# Refining a Nanobody Against a Bacterial Post-transcriptional Regulator

The starting design was a 113-residue nanobody directed at a post-transcriptional regulator from the Terrabacteria group, or possibly one domain of it. Every structure and binding outcome described here was computed rather than measured.

Target sequence: MDFEFSSKEELYQRVKPALRAKAMELKRLGYSHIKENDVWNYLIETKWCKAHDLMLSDIVNDILRANNEKIDMYLKEKLNGDRTQYFDKNLEIL

Starting design: QVQLQESGGGLVQPGGSLRLSCAASGTTYRIYAMGWYRQAPGKERELVASIIGESNTYYAESVEGRFTISRDNVKNTLYLQMNSLKPEDTAMYYCRDRLLGSWGQGTQVTVSS

Predicted structure:
């Protein structure tokens, strides 16, 4: 019997504390509508796909230091635009 | 430890097409954050295309509209479809698992008349 691991699942478990901390920060600062998966999808789409290197320490720093107003603007554009949604499938583990 | 093996490179005339493959072996986990890089003689290795998950893709401006990155989850294989090839696309092309930092050995693409 073999466990089938996903790189997404391994990465998610390693960075989940940072995502939770960021979501708590967002909630404290009045961005309670921004959830963990929104932060994750924002960074994938706007930064991580185009980054030359993708290192764990950089991922953690990116999560913790993400600009809250830019995340909020990103979400507002997705709600008002004709853009295709990619979000929950890239973060969620079913 | 994942092992990445590229294939599909070769010599092609300008305007031609090639499809590169990158088979991931030595592991039971599904590839997630992958990229194609290239290095031309005398230049630094550059990111050409990347994919995270199923559909979040990026293309360098120089290849946008000509190259398509894709993946086959059953075969755990990454692809790069390269159309309308130009002499400036000549380079060694590398597959990379961006989470693990693993590199393939590379496959040469040469576009020449």
């Amino acid at each position: 019997m073999d466990f089938e691991f996903s790189s997404k699942e391994e990465l998610y478990q390693r960075v989940k504390p940072a995502l939770r901390a960021k979501a708590m920060e967002l909630k404290r600062l009045g961005y309670s509508h921004i959830k963990e998966n929104d932060v994750w999808n924002y960074l994938i789409e706007t930064k991580w796909c185009k980054a030359h290197d993708l290192m764990l320490s950089d991922i953690v720093n990116d999560i913790l230091r993400a600009n809250n107003e830019k995340i909020d603007m990103y979400l507002k554009e997705k709600l008002n635009g004709d853009r295709t949604q990619y979000f929950d499938k890239n973060l969620e583990i079913l | 430890q994942v092992q990445l093996q590229e294939s599909g490179g070769g010599l092609v005339q300008p305007g031609g097409s090639l499809r590169l493959s990158c088979a991931a072996s030595g592991t039971t986990y599904r590839i997630y954050a992958m990229g194609w890089y290239r290095q031309a003689p005398g230049k630094e290795r550059e990111l050409v295309a990347s994919i995270i998950g199923e559909s979040n893709t990026y293309y360098a401006e120089s290849v946008e509209g000509r190259f398509t990155i894709s993946r086959d989850n059953v075969k755990n294989t990454l692809y790069l479809q390269m159309n309308s090839l130009k002499p400036e696309d000549t380079a060694m092309y590398y597959c990379r698992d961006r989470l693990l930092g693993s590199w393939g050995q590379g496959t040469q693409v040469t576009v020449s008349s």

Residues are numbered sequentially along each chain, without an antibody numbering scheme, and belong to the binder unless assigned to the target.

All three binding loops met the target. CDR1 lay against target Ser7 and Lys8, while CDR2 covered the helical target residues Ile44, Trp48, Cys49 and Lys50. CDR3 reached target Leu11 and the target loop from Ala51 to Leu54. Framework residues Tyr37 and Arg45 hydrogen-bonded with target His52. Each trial altered the best design so far, called the baseline.

## Trial 1: Ile52→Thr and Tyr58→Arg

In CDR2, Ile52 rested on target Ile44, Trp48 and Cys49, and Tyr58 on target Cys49 and Lys50. When both changes were made, predicted affinity fell sharply, and they were discarded.

No reliable pose emerged. A polar threonine may have suited the hydrophobic patch poorly, or arginine may have repelled target Lys50, but the effects could not be separated.

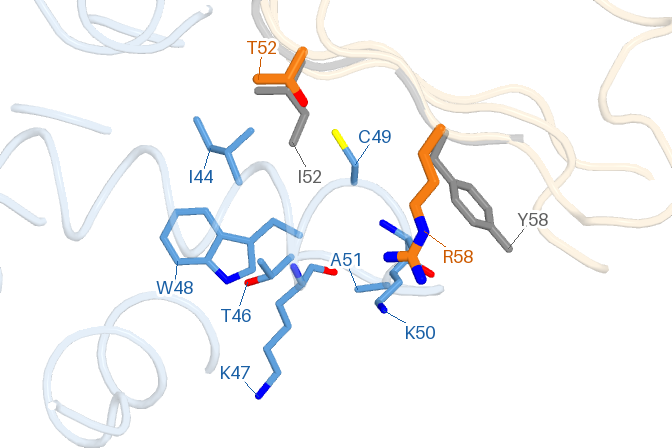
Ile52→Thr and Tyr58→Arg overlaid on the baseline pose, with old side chains gray, new ones orange, and target residues including Ile44, Trp48, Cys49 and Lys50 blue. Dashes in these pictures mark polar contacts in a single prediction; the discussion ignores those that don't recur across predictions.

## Trial 2: Tyr29→Phe and Arg96→Asn

Tyr29 in CDR1 touched target Ser7, and Arg96 in CDR3 formed a salt bridge with target Asp53. In brief, the prediction was far worse, and the baseline stood.

The variant could not be placed with confidence. Neutral asparagine cannot form a salt bridge, a plausible cause, although the missing tyrosine hydroxyl might also have mattered.

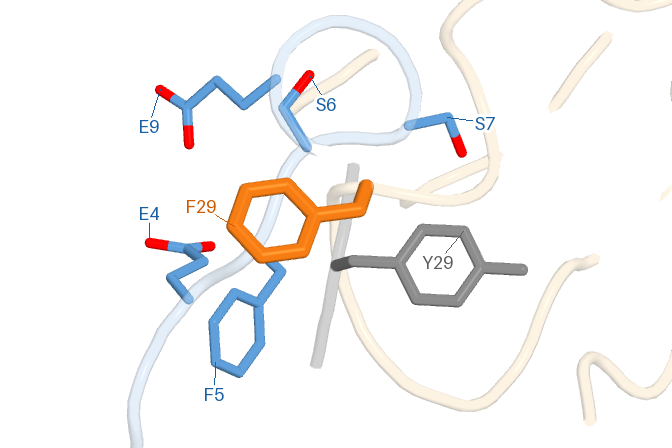
Tyr29→Phe overlaid on the baseline pose near target Ser6 and Ser7.

## Trial 3: Ser55→Asp

Ser55 in CDR2 had no consistent partner on the target. Set against the baseline, the aspartate variant showed about the same predicted affinity and was not retained.

Asp55 likewise found no steady partner, which probably explained why its charge was tolerated. Framework Leu47 lost contact with target Lys50 at no evident cost.

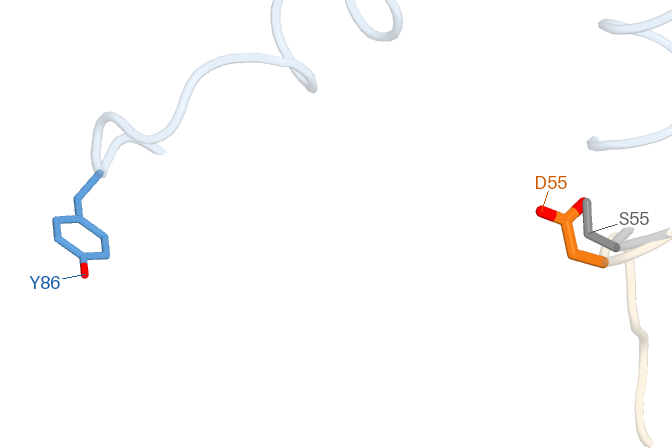
Ser55→Asp with target Tyr86.

## Trial 4: Ile31→Pro

Ile31 in CDR1 only grazed target Ser7. The proline variant was predicted to bind more tightly and became the baseline.

Pro31 touched that serine just as lightly, but neighbouring Tyr32 gained packing against target Trp40. Because proline restricts the backbone, it may have shaped the loop to present Tyr32 more favourably.

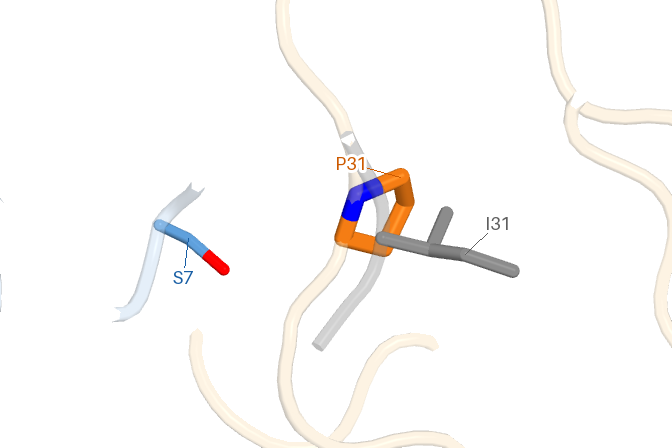
Ile31→Pro beside target Ser7.

## Trial 5: Tyr32→His and Leu99→Tyr

Tyr32 sat among target Ser7, Lys8, Leu11 and Trp40, hydrogen-bonding with the serine and tryptophan. Leu99 in CDR3 contacted target Ser7, Leu11 and Leu54. With both replaced, modelled affinity dropped steeply, and neither change was kept.

There was no dependable pose to inspect. Histidine is smaller than tyrosine, and tyrosine bulkier than leucine, so either change could have disturbed the packing around target Leu11.

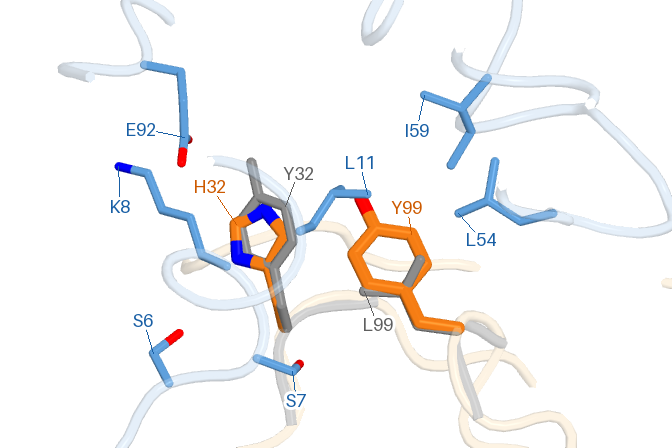
Tyr32→His and Leu99→Tyr overlaid on the baseline pose near target Ser7, Lys8, Leu11 and Leu54.

## Trial 6: Arg98→Lys

Arg98 in CDR3 hydrogen-bonded to the backbone of target Trp48 and Ala51 and leaned on target Leu54. In a word, the prediction was better, and Lys98 joined Pro31 in the baseline.

Lysine preserved those contacts and also bonded to the backbone of target Cys49. Its compact ammonium group probably fitted the carbonyl oxygens at this helix end better than arginine's broad, flat group. Elsewhere, Asp97 and the Tyr32 backbone gained hydrogen bonds with target Ser6, and Leu47 reached target His52.

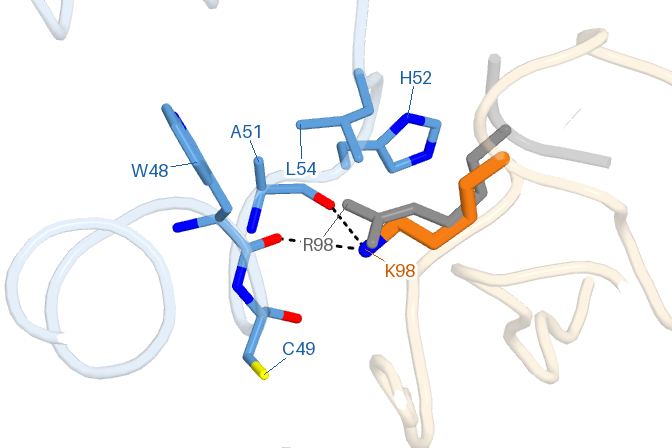
Arg98→Lys among target Trp48, Cys49, Ala51 and Leu54.

## Trial 7: Tyr32→Leu

Tyr32 now shared a backbone hydrogen bond with target Ser6, in addition to its packing and its bond to target Trp40. The leucine variant showed a large loss in predicted affinity and was set aside.

Leu32 stayed against target Ser7 and Lys8 but missed target Leu11 and Trp40, while Tyr29, Asp97 and Leu99 lost target Ser6. Leucine apparently lacked both the reach and the hydroxyl that suited this site.

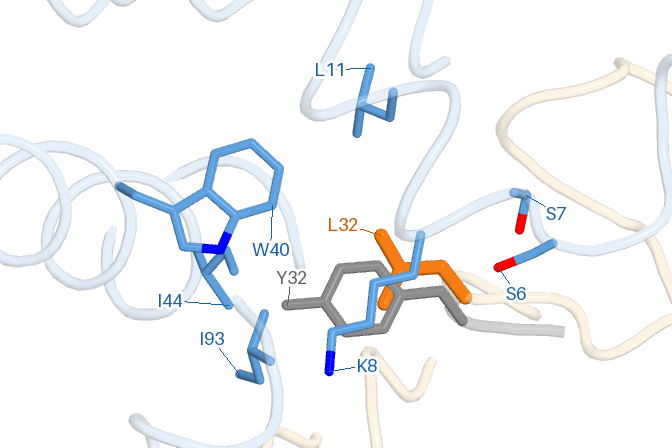
Tyr32→Leu with target Ser7, Lys8, Leu11 and Trp40.

## Trial 8: Tyr32→Phe and Arg96→Ala

Tyr32 hydrogen-bonded to target Trp40, while Arg96 engaged target Asp53 and the backbone of target His52. When the two changes were combined, computed affinity fell far below that of the baseline, which was kept.

Phe32 packed broadly, reaching target Ile44, Trp48 and Leu54, but made no hydrogen bond to target Trp40. Ala96 had no stable contact. Hydrophobic packing seemingly could not repay the lost polar interactions, though neither change could be blamed individually.

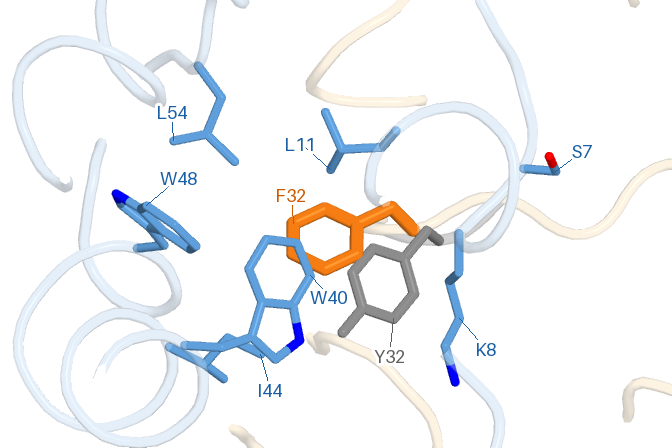
Tyr32→Phe among target Leu11, Trp40, Ile44, Trp48 and Leu54.

## Trial 9: Tyr58→Met and Arg96→Ile

Tyr58 covered target Cys49 and Lys50, and Arg96 held target His52 and Asp53. Put simply, predicted binding was much worse, and the pair was dropped.

The pose was too uncertain to interpret. Loss of the salt bridge was again a reasonable suspect, but so was removal of the aromatic ring.

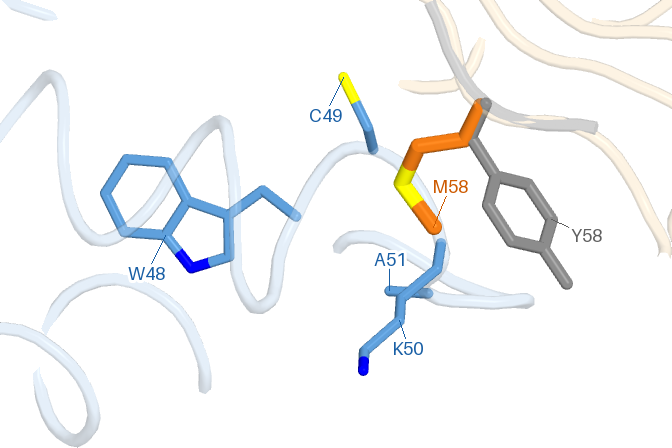
Tyr58→Met overlaid on the baseline pose near target Cys49 and Lys50.

## Trial 10: Ser55→Asp and Leu100→Asn

Ser55 still lacked a regular partner, while Leu100 in CDR3 lay against target Phe3 and Ser6. This variant was expected to bind more tightly than the baseline, and both changes were carried forward.

Asn100 formed a backbone-to-backbone hydrogen bond with target Phe5, Asp55 merely brushed target Gln85, and Tyr29 lost target Ser6. Since Ser55→Asp had been neutral in an earlier baseline, Asn100 was the likelier contributor, perhaps through loop shape, but it was never tested alone.

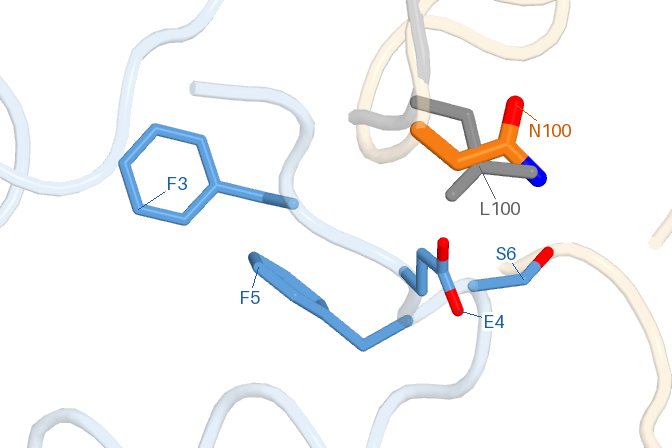
Leu100→Asn beside target Phe3, Glu4, Phe5 and Ser6.

## Trial 11: Tyr32→Leu

In the updated baseline, Tyr32 still spanned target Ser6, Ser7, Lys8, Leu11 and Trp40. Leucine brought a large loss in modelled affinity, so tyrosine stayed.

This time Leu32 kept target Leu11 and bonded to the backbone of target Phe5, and Asp55 gained a salt bridge with target Lys8. These gains apparently did not offset losses that included the contact with target Trp40 and the bond from Asp97 to target Ser6.

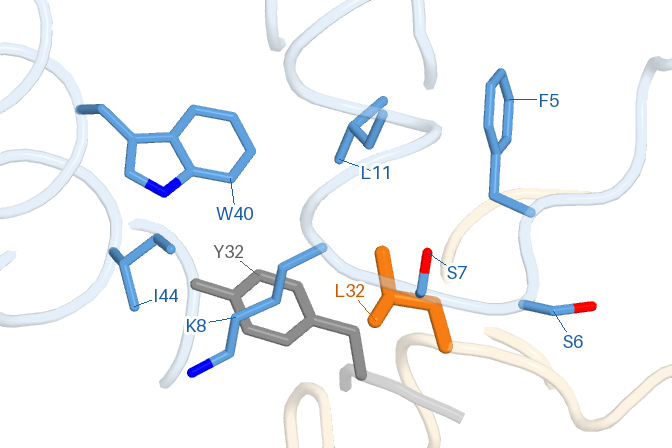
Tyr32→Leu with target Phe5, Lys8, Leu11 and Trp40.

## Trial 12: Arg96→Ile

Arg96 paired with target Asp53 and bonded to the backbone of target His52. The prediction for isoleucine was, in short, far worse, and the baseline held.

Ile96 scarcely reached target Asp53. Arg45 and Leu47 also lost target His52, and Asn100 lost its bond to target Phe5. This single change supported the inference that a long, positive side chain secured the target loop, consistent with trials 2, 8 and 9.

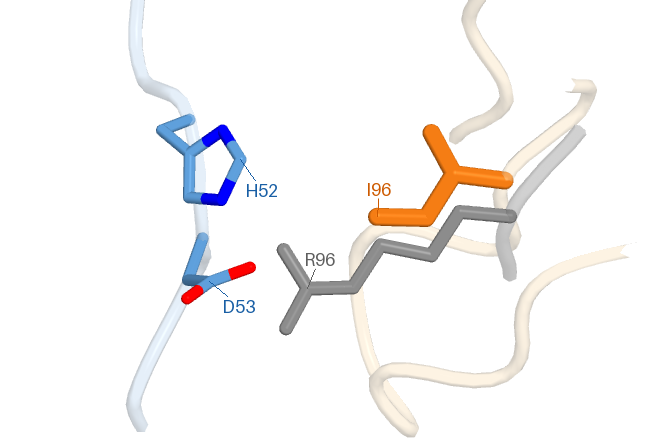
Arg96→Ile beside target His52 and Asp53.

## Trial 13: Leu99→Val

Leu99 nestled among target Phe5, Ser6, Leu11 and Leu54. Where valine took its place, predicted affinity declined greatly, and the change was rejected.

Val99 touched only target Leu11, and the bond between Asn100 and target Phe5 disappeared. Although still hydrophobic, valine was probably too short to fill the space.

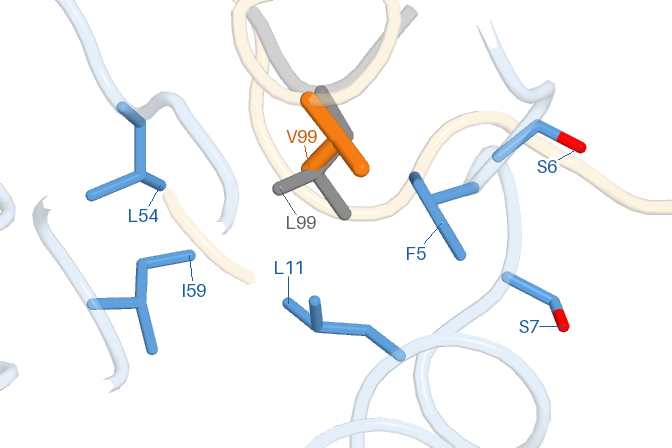
Leu99→Val among target Phe5, Ser6, Leu11 and Leu54.

## Trial 14: Leu99→Tyr

The same leucine, bridging target Phe5 and Ser6 to target Leu11 and Leu54, was next enlarged. The variant was predicted to bind more loosely than the baseline and was not adopted.

Tyr99 kept both target leucines, reached target Leu56 and Ile59, and hydrogen-bonded to target Arg14. However, it left target Phe5 and Ser6, and Tyr32, Arg96 and Asn100 also lost contacts. Taken with the valine result, this suggested that fit mattered more than added bulk.

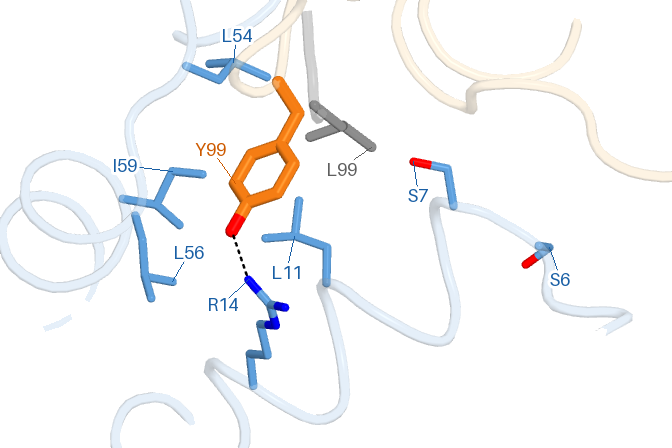
Leu99→Tyr among target Leu11, Arg14, Leu54, Leu56 and Ile59.

## Trial 15: Asn56→Arg

Asn56 in CDR2 rested against target Ile44. Compared with the baseline, the arginine variant lost computed affinity, so asparagine remained.

Arg56 kept that contact and added a hydrogen bond to target Asn41, so its own contacts did not explain the result. The cost may have been indirect, as Leu99 and Asn100 lost their interactions with target Phe5.

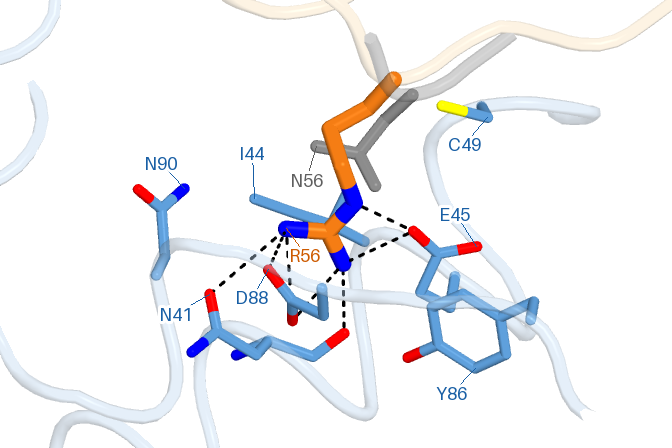
Asn56→Arg near target Asn41, Ile44 and Glu45.

## Trial 16: Asp97→Leu

Asp97 in CDR3 hydrogen-bonded to target Ser6. One word summed up the prediction for leucine: worse. The baseline was unchanged.

Leu97 found no lasting contact, and neighbouring Arg96, Leu99 and Asn100 all gave up interactions. Aspartate's bond, which a leucine side chain cannot make, may have helped align CDR3 with the target's N-terminal segment.

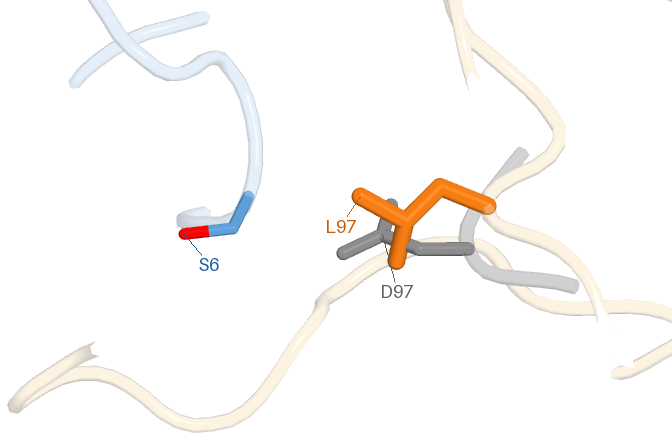
Asp97→Leu beside target Ser6.

## Trial 17: Tyr29→Ser and Tyr32→Leu

Tyr29 lay on target Ser7 and Glu10, while Tyr32 extended past target Lys8 to target Leu11 and Trp40. With both rings removed, expected affinity fell heavily, and the changes were discarded.

Ser29 retained only target Ser7, and Leu32 only target Lys8. Earlier trials suggested that Leu32 could account for the loss, leaving the effect of Ser29 unresolved.

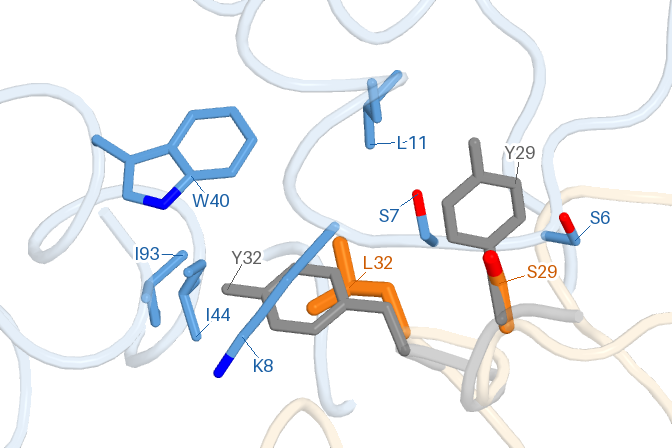
Tyr29→Ser and Tyr32→Leu with target Ser7, Lys8, Leu11 and Trp40.

## Trial 18: Tyr32→Leu and Ser50→Thr

Tyr32 occupied its site beside target Leu11 and Trp40, and Ser50 in CDR2 bonded to the backbone of target Cys49. The variant was predicted to bind far more loosely than the baseline and was not kept.

Thr50 preserved its hydrogen bond and added packing against the same cysteine, whereas Leu32 again missed target Trp40. Leucine was the probable cause, although threonine was not assessed separately.

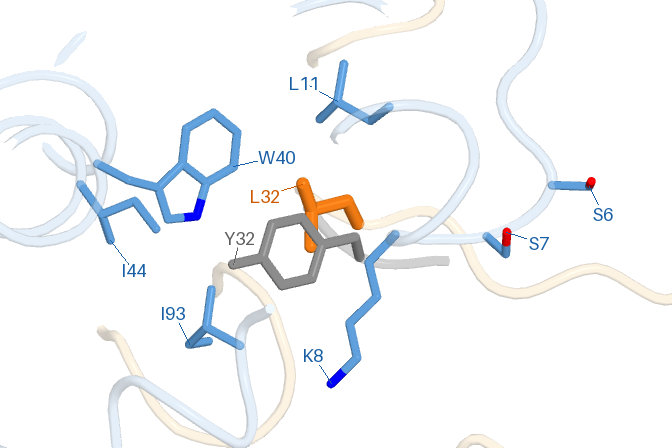
Tyr32→Leu near target Lys8, Leu11 and Trp40.

## The final design and what the target favours

The best design came from trial 10 and carried Ile31→Pro, Ser55→Asp, Arg98→Lys and Leu100→Asn. Its predicted binding was far better than that of the starting design, and its interface was modelled with confidence.

Final design: QVQLQESGGGLVQPGGSLRLSCAASGTTYRPYAMGWYRQAPGKERELVASIIGEDNTYYAESVEGRFTISRDNVKNTLYLQMNSLKPEDTAMYYCRDKLNGSWGQGTQVTVSS

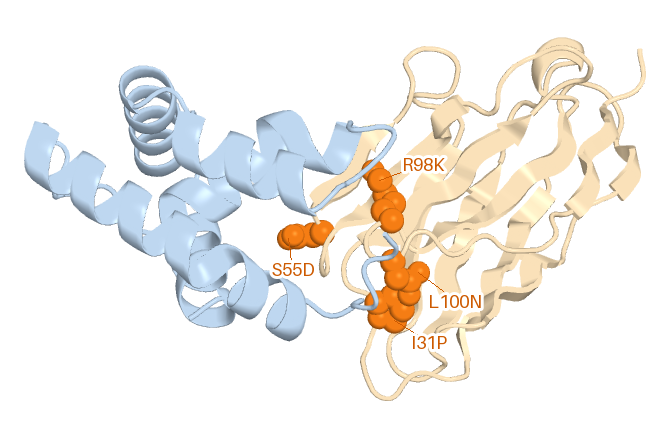
The final complex, with the target pale blue, the binder pale orange and the side chains that differ from the start as orange spheres.

The predictions favoured a binder anchored by Tyr32 and CDR3. Position 32 called for a ring and hydroxyl able to reach target Trp40, position 96 for a long cation facing target Asp53, and position 99 for a leucine-sized hydrophobe between target Phe5, Leu11 and Leu54. Lysine at 98 suited the target's helix-end carbonyls, and aspartate at 97 suited target Ser6. Pro31, and probably Asn100, appeared to help through backbone shape, while position 55 tolerated serine or aspartate.

The predictions also favoured keeping Ile52 and Tyr58 against the target helix, although these were changed only in paired trials. They argued against leucine at 32 or 97, uncharged residues at 96, a smaller or bulkier residue at 99, and arginine at 56. New contacts were generally a poor trade when they displaced those with target Phe5, Ser6, Trp40 or Asp53.